Student: The target is an HTH arsR-type domain-containing protein from Bacillus: MSCDFNMDSSDYKGSAKILELLGSPSRLLIVRELIVSGTLTVSQLSTATHISEPMILQHLRKLTIGNIVISERKGTRLYCRVVDKKVIEITDLLGLTY

The starting design is a 75-residue minibinder: MSRLERRFERIFEEAERMSYEELVAALLHALHEEGKITDEELNSNEIYRRMRRAIEDLPLEEAIRVLREEVRKYL

Predicted starting complex, target first:
């Protein structure tokens, strides 16, 4: 479905993808931790969320492909932060950043 | 060469573009998808941290060699 009041179908596709990615309790929790803390390593995320590091890395890959998070390799470690301002606003609206 | 061995080789071919965290996680997901480790093992940090620690101070070529030996146990 498309809406033609100054938007094309790619705007809806991108927005729907964001909602799809946020539709995981684990990914919501990861995003919330990154918003509150800023940049975190995989180990820090695992500790904060109680999600194993392999599962954190799988979720981060999906979030990175969706342009919600960027991940930066520094040496042997991965550092992550949220970059999509809409996701920050959505997470706040859902009451998750308090 | 088994399906799992081919998956490992594809992962190792991309290893220079990965953090060691990503490399170990990719191997564990491959093991899990092929039924070699359980959901519980994937959802814990036990195997992951053992492999990560084994390669932490190694250059990439040695890290790949160590990881190849670690995953051979599951073949």
């Amino acid at each position: 479905m498309s809406c033609d009041f100054n938007m094309d179908s790619s705007d809806y596709k991108g927005s729907a993808k964001i909602l799809e990615l946020l539709g995981s309790p684990s990914r919501l929790l990861i995003v919330r931790e990154l918003i509150v803390s800023g940049t975190l390593t995989v180990s820090q995320l695992s500790t904060a969320t109680h999600i194993s590091e392999p599962m954190i890395l799988q979720h981060l890959r999906k979030l990175t492909i969706g342009n919600i998070v960027i991940s930066e390799r520094k040496g042997t470690r991965l550092y992550c932060r949220v970059v999509d301002k809409k996701v920050i606003e959505i997470t706040d609206l859902l009451g998750l950043t308090y | 060469m088994s399906r799992l061995e081919r998956r490992f080789e594809r992962i190792f071919e991309e290893a220079e573009r990965m953090s060691y965290e990503e490399l170990v996680a990719a191997l564990l997901h491959a093991l899990h998808e092929e039924g070699k480790i359980t959901d519980e093992e994937l959802n814990s940090n036990e195997i992951y941290r053992r492999m990560r620690r084994a390669i932490e101070d190694l250059p990439l070529e040695e890290a790949i060699r160590v990881l190849r030996e670690e995953v051979r146990k599951y073949l």

Where do they meet?

Tutor: The site spans the target's helical residues V42, S43, S46 and T47, the stretch from H50 to Q58, and a strand-and-loop region from R73 to L78. Every structure and every verdict on binding here is computed, not measured.

Student: The first mutant of the binder carries Y48R, R49L and E56H. Y48 hydrogen-bonds to target E53 and rests against P54 and L57, while R49 and E56 form salt bridges with target E53 and R77, respectively. What happens?

Tutor: Predicted binding is greatly reduced, so the starting design remains the running best. No reliable pose emerges to show new contacts. Losing an aromatic ring and both charge pairings is a plausible cause.

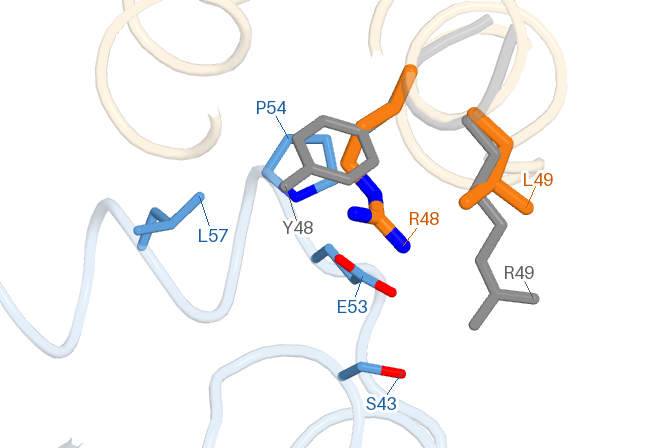
Y48R and R49L near target E53, P54 and L57, with old side chains gray, new ones orange and target residues blue. In every panel, a dashed line is a polar contact in that particular model; the text counts only contacts that most of the models share.

Student: What about E22D, A25V and R49H? E22 touches target L78, A25 touches target L57, and R49 pairs with target E53.

Tutor: This is a far poorer predicted binder, and its placement is uncertain. Branched valine may crowd a space that suits alanine, and histidine, usually neutral, would replace arginine's charge poorly.

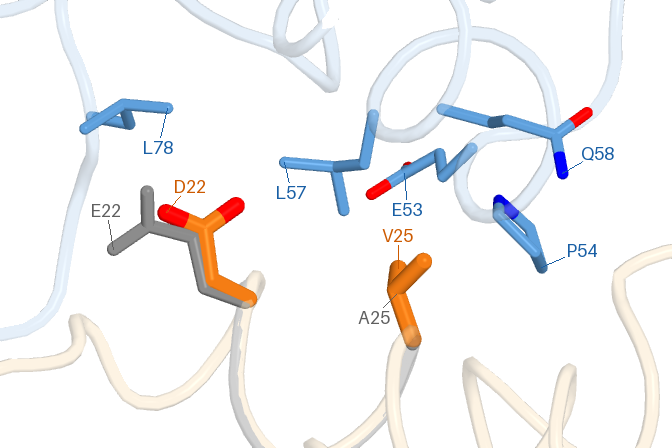
A25V and E22D beside target P54, L57 and L78.

Student: Take M18W, S19D and N45V. M18 grazes target R73, S19 lies against it, and N45 hydrogen-bonds to target S46 and the E53 backbone.

Tutor: Together they are predicted to destabilize the complex severely, leaving no dependable pose. Valine's side chain cannot make hydrogen bonds, which may contribute.

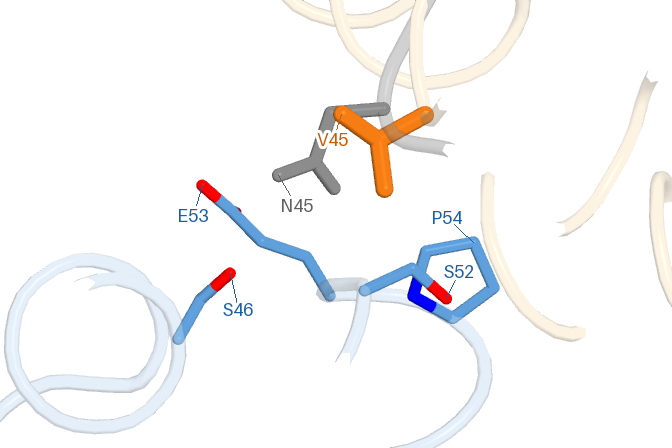
N45V among target S46, S52, E53 and P54.

Student: And E21I, L42M and R52H? E21 touches target V42, L57 and R77 and hydrogen-bonds to the L78 backbone. L42 covers target P54 and M55, and R52 hydrogen-bonds to target T76.

Tutor: They are predicted to weaken binding sharply. The new contacts are unresolved, but isoleucine cannot accept a hydrogen bond as glutamate does, so an anchor may be lost.

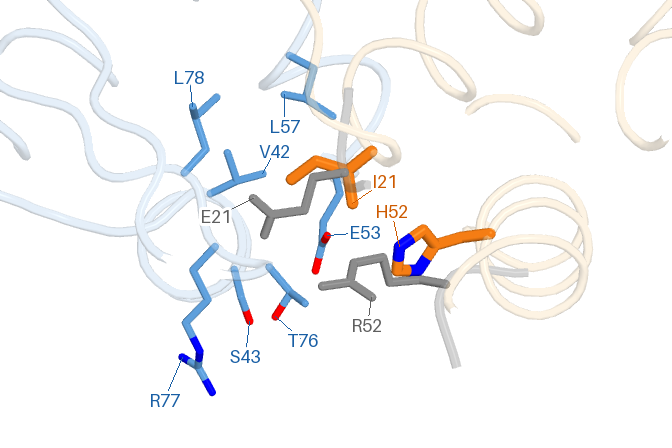
E21I and R52H with target V42, T76, R77 and L78.

Student: How do S19E, E22W and R52D fare? The original residues meet target R73, L78 and T76, respectively.

Tutor: The combination is predicted to be very harmful, and the binder cannot be placed with confidence. Tryptophan may be too bulky beside target L78, and aspartate could be repelled by target E53.

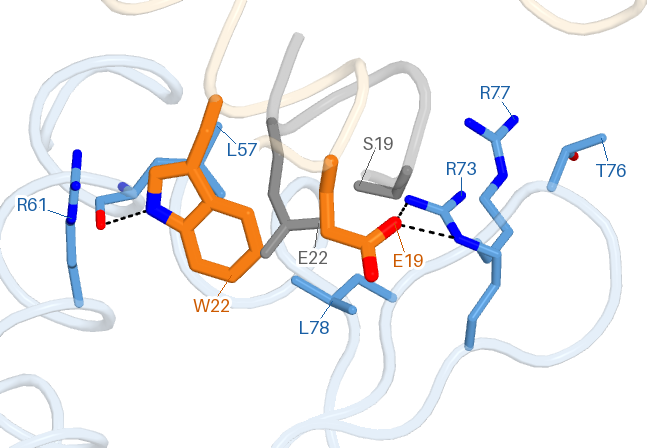
E22W and S19E near target R73, R77 and L78.

Student: Consider N43F, N45R and Y48K. N43 brushes target S52 and M55, while N45 and Y48 both hydrogen-bond to target E53, at its backbone and side chain respectively.

Tutor: Predicted binding is much reduced, with no trustworthy pose. Extra positive charge near target E53 apparently cannot make up for the changes in shape, including the loss of tyrosine's ring.

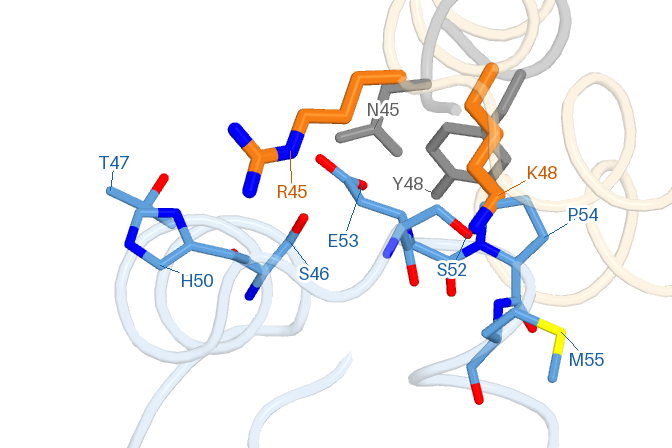
N45R and Y48K around target S46, S52, E53 and P54.

Student: What of E16D, E22S and S44Y? E22 leans on target L78, whereas E16 only skims target R73, and S44 target S52 and P54.

Tutor: This mutant is a much poorer predicted binder, without a settled pose. Serine may be too short to cover target L78, or tyrosine too large for the rim, but such light contacts explain little.

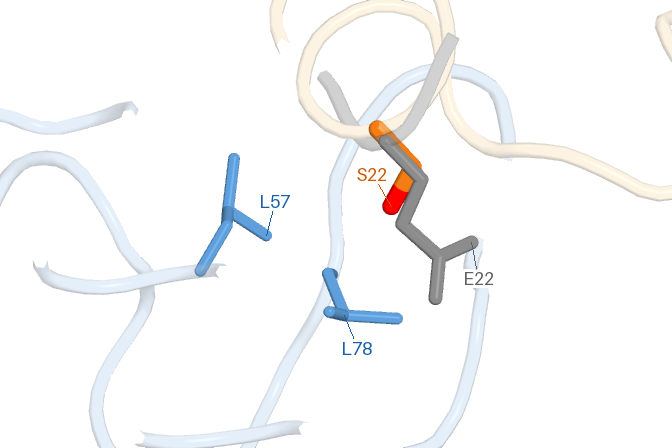
E22S beside target L57 and L78.

Student: Suppose the mutations are M18Y, H29Y and N45H. M18 just reaches target R73, H29 hydrogen-bonds to the target's P54 backbone and touches Q58, and N45 bonds to target S46 and E53.

Tutor: They are predicted to destabilize the complex greatly. The geometry is uncertain, though larger rings at binder positions 29 and 45 might crowd the target around P54.

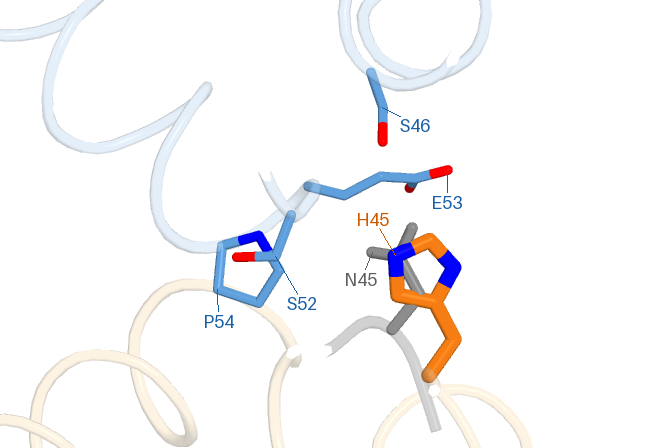
N45H with target S46, S52, E53 and P54.

Student: How about M18E, S19W and S44V? S19 sits against target R73, M18 grazes that arginine, and S44 grazes target S52 and P54.

Tutor: The set is predicted to be strongly harmful and yields no reliable arrangement. One possibility is that binder position 19 has no room for tryptophan.

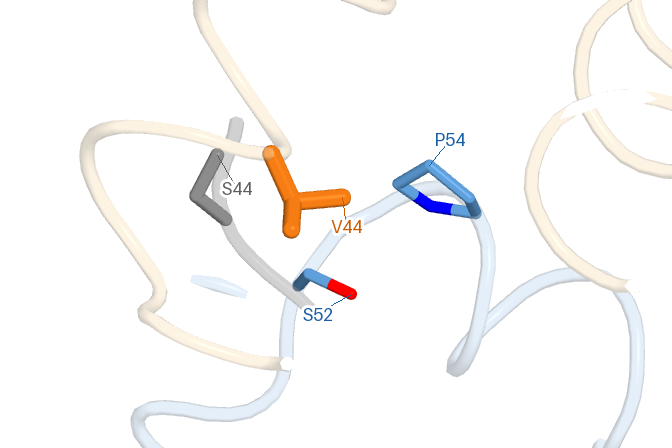
S44V next to target S52 and P54.

Student: And S44L, N45E and R52T? S44 lightly contacts target S52 and P54, N45 hydrogen-bonds to target S46 and E53, and R52 to target T76.

Tutor: Predicted binding is steeply reduced, and the new contacts cannot be read. Glutamate at binder position 45 would bring negative charge close to target E53, so repulsion is a reasonable suspect.

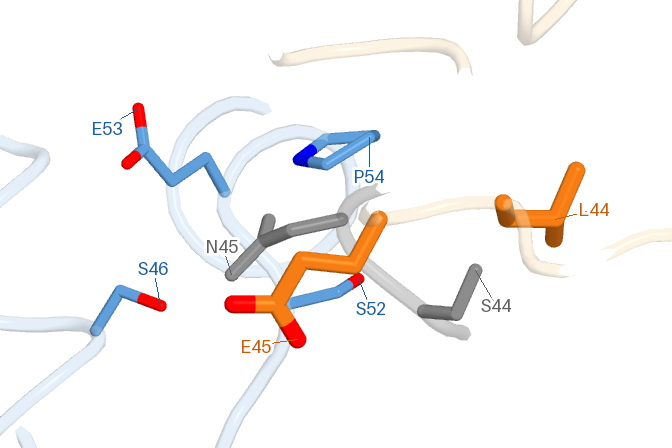
N45E and S44L near target S46, S52, E53 and P54.

Student: What follows from L28A, R49N and R52H? L28 rests on target P54, R49 pairs with target E53, and R52 bonds to target T76.

Tutor: These are predicted to weaken binding greatly, with no clear docking position. Alanine probably leaves the proline less covered, while removing both arginines may leave target E53 without a countercharge.

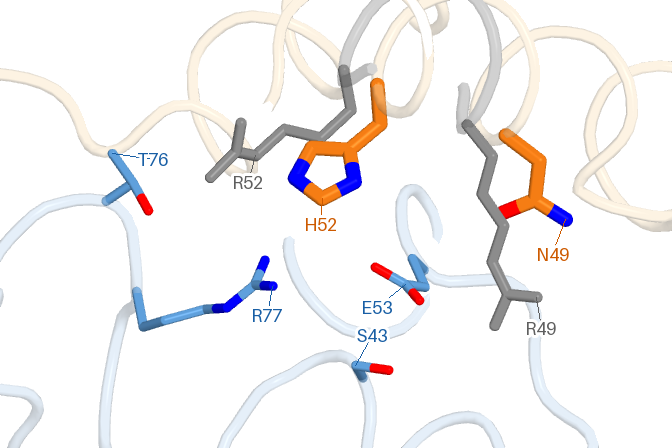
R52H and R49N with target S43, E53, T76 and R77.

Student: Take R17K, S19A and N45Q. R17 skims target R73, S19 lies against it, and N45 hydrogen-bonds to target S46 and the E53 backbone.

Tutor: Predicted binding is improved, and this mutant becomes the running best. K17 and A19 meet target R73 much as before. Q45 keeps the bond to the target's E53 backbone, loses the one to S46, and lies against S52 and P54. Elsewhere, binder H29 gains a hydrogen bond to target Q58, while binder Y20 and L42 lose backbone bonds. The longer amide may fit better, but this mixed exchange does not clearly explain the gain.

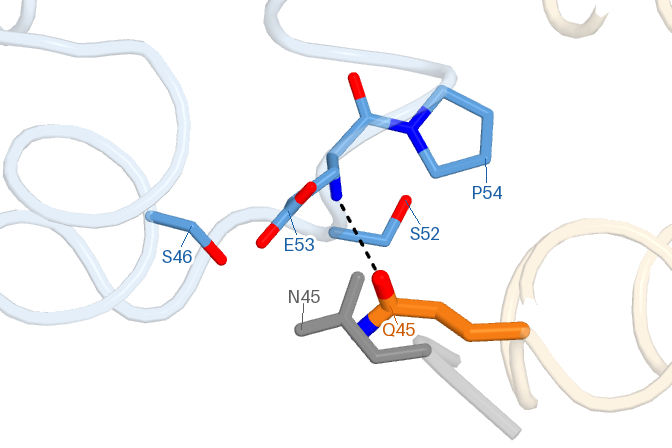
N45Q among target S46, S52, E53 and P54.

Student: On that background, what about H29I, N43G and R52F? H29 hydrogen-bonds to target Q58 and the P54 backbone, and N43 brushes target S52 and M55. R52 now forms a salt bridge with target E53 but lies near the positive R77.

Tutor: They are predicted to stabilize the complex greatly, and all three carry forward into the running best. I29 nestles against target P54 and Q58, G43 grazes target S52, and F52 lies on target T76 and R77. Binder Y20 regains its backbone bond with target T76, and binder E21 gains a bond to the target's S43 backbone and is no longer close to E53. Trading repulsion between arginines for nonpolar packing may help, although no mutation can be credited alone.

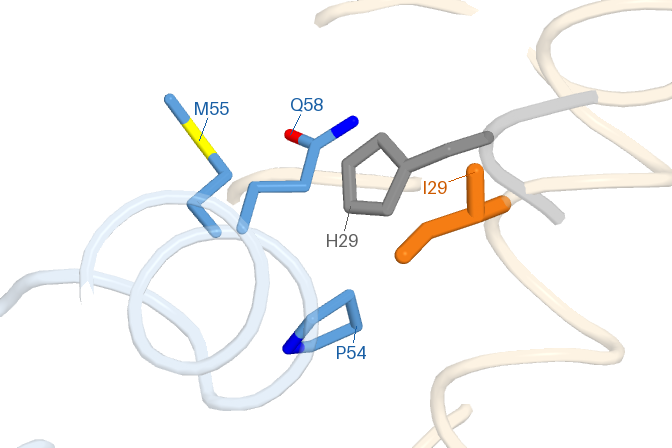
H29I beside target P54, M55 and Q58.

Student: How do M18Q, A19T and Y48L do from there? M18 skims target R73, A19 is tucked against target R73, R77 and L78, and Y48 covers target E53 and P54.

Tutor: The result is a far poorer predicted binder with no dependable pose, so the running best stands. Threonine may overfill alanine's niche, and leucine lacks tyrosine's broad, flat face.

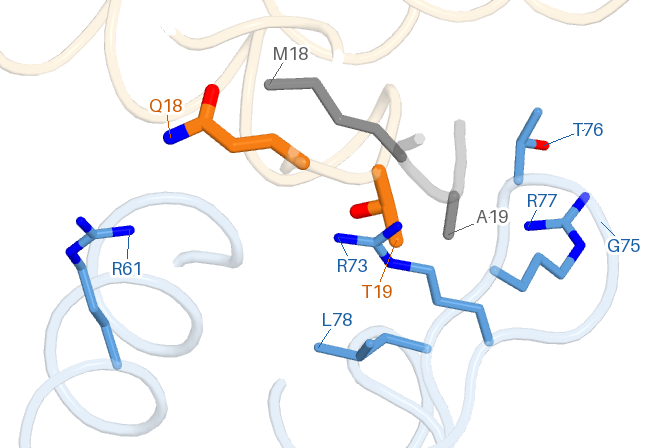
A19T and M18Q near target R73, R77 and L78.

Student: Consider M18V, E22R and I29L. M18 grazes target R73, E22 touches target L78, and I29 meets target P54 and Q58.

Tutor: They are predicted to be highly harmful, leaving the contacts undefined. Arginine at binder position 22 might be repelled by the target's nearby arginines. Leucine's own effect cannot be separated out.

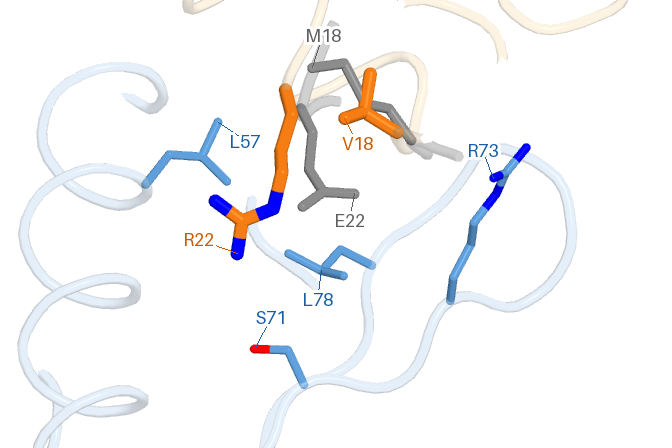
E22R and M18V with target L57, R73 and L78.

Student: What about G43Q, F52N and E56T? G43 hardly reaches target S52. F52 lies on target T76 and R77, which E56 now only brushes.

Tutor: Predicted binding is drastically reduced, and no convincing pose appears. Small, polar asparagine probably cannot reproduce the phenyl ring's packing, and replacing glycine could alter the local backbone.

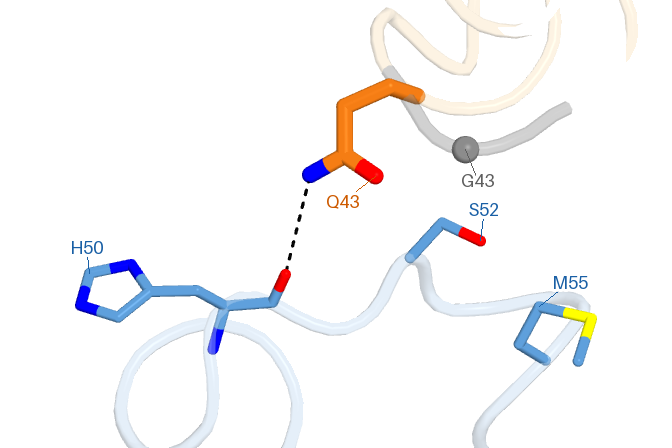
G43Q near target H50, S52 and M55.

Student: And A25R, I29K and L42E? All three original residues touch target P54, and they also reach target L57, Q58 and M55, respectively.

Tutor: This trio is predicted to destabilize the complex severely. Its arrangement is uncertain, but pressing charged groups against a largely nonpolar patch would likely cost them their water with little in return.

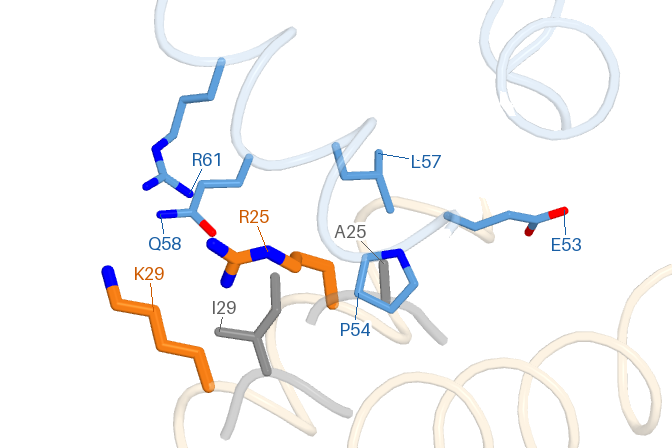
A25R and I29K around target P54, L57 and Q58.

Student: Suppose the mutations are A19S, Y20L and R49D. A19 meets target R73, R77 and L78, and Y20 rests on target T76, sharing a backbone bond. R49 hydrogen-bonds to target T47 and pairs with E53.

Tutor: They are predicted to weaken binding sharply, with no reliable pose. Aspartate could turn attraction to target E53 into repulsion. Serine at binder position 19 seems a weaker suspect, since the starting design accommodates it.

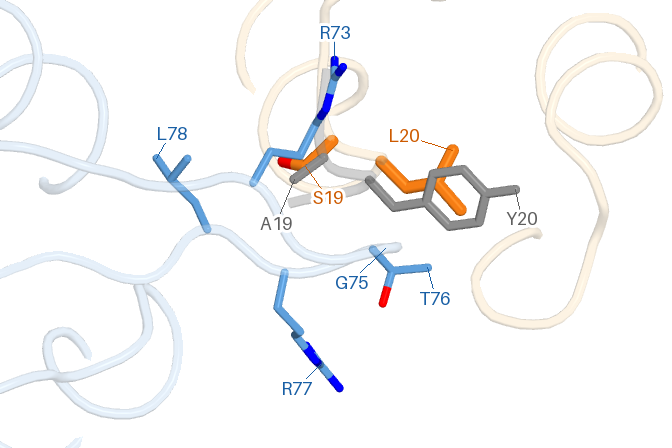
A19S and Y20L beside target R73, T76, R77 and L78.

Student: What happens with E16W, E21N and E22Y? E16's backbone bonds to target R73, and E22 touches target L78. E21 forms a salt bridge with target R77 and hydrogen-bonds to S43 and the L78 backbone.

Tutor: This is a much poorer predicted binder, whose contacts remain unresolved. Shorter, neutral asparagine probably cannot sustain E21's network, though the added aromatic bulk may also matter.

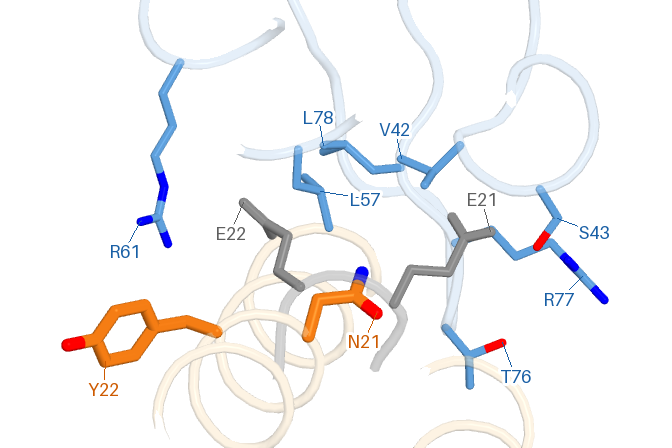
E21N and E22Y with target V42, S43, R77 and L78.

Student: Which design is best overall?

Tutor: The one carrying R17K, S19A, H29I, N43G, N45Q and R52F is a far better predicted binder than the start, with a confidently modelled interface: MSRLERRFERIFEEAEKMAYEELVAALLIALHEEGKITDEELGSQEIYRRMFRAIEDLPLEEAIRVLREEVRKYL

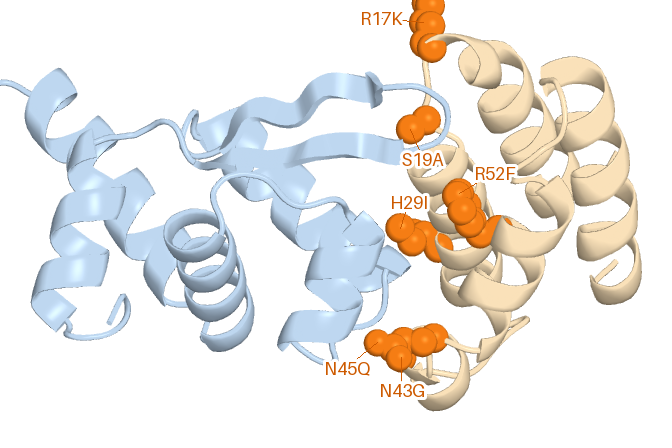
The whole final complex, with the target pale blue, the binder pale orange and side chains that differ from the start as orange spheres.

Student: So what does this target want from a binder?

Tutor: The predictions favor nonpolar cover around target P54, supplied by a small A25, aliphatic L28, I29 and L42, and aromatic Y48. Along the target's R73 to L78 region, they favor a small A19, aromatic Y20 and F52, and E22 against target L78, with backbone hydrogen bonds from binder E16, Y20 and E21.

Polar side chains complete the modelled interface. The binder's acidic E21 links target S43, R77 and L78, its amide Q45 bonds to target S46, and its basic R49 engages target T47 and E53.

The predictions argue against charges on the nonpolar patch, bulk at binder position 19, acids facing target E53, and loss of the salt bridges made by binder E21 and R49. Because every mutant changes three residues together, each single-position preference remains an inference.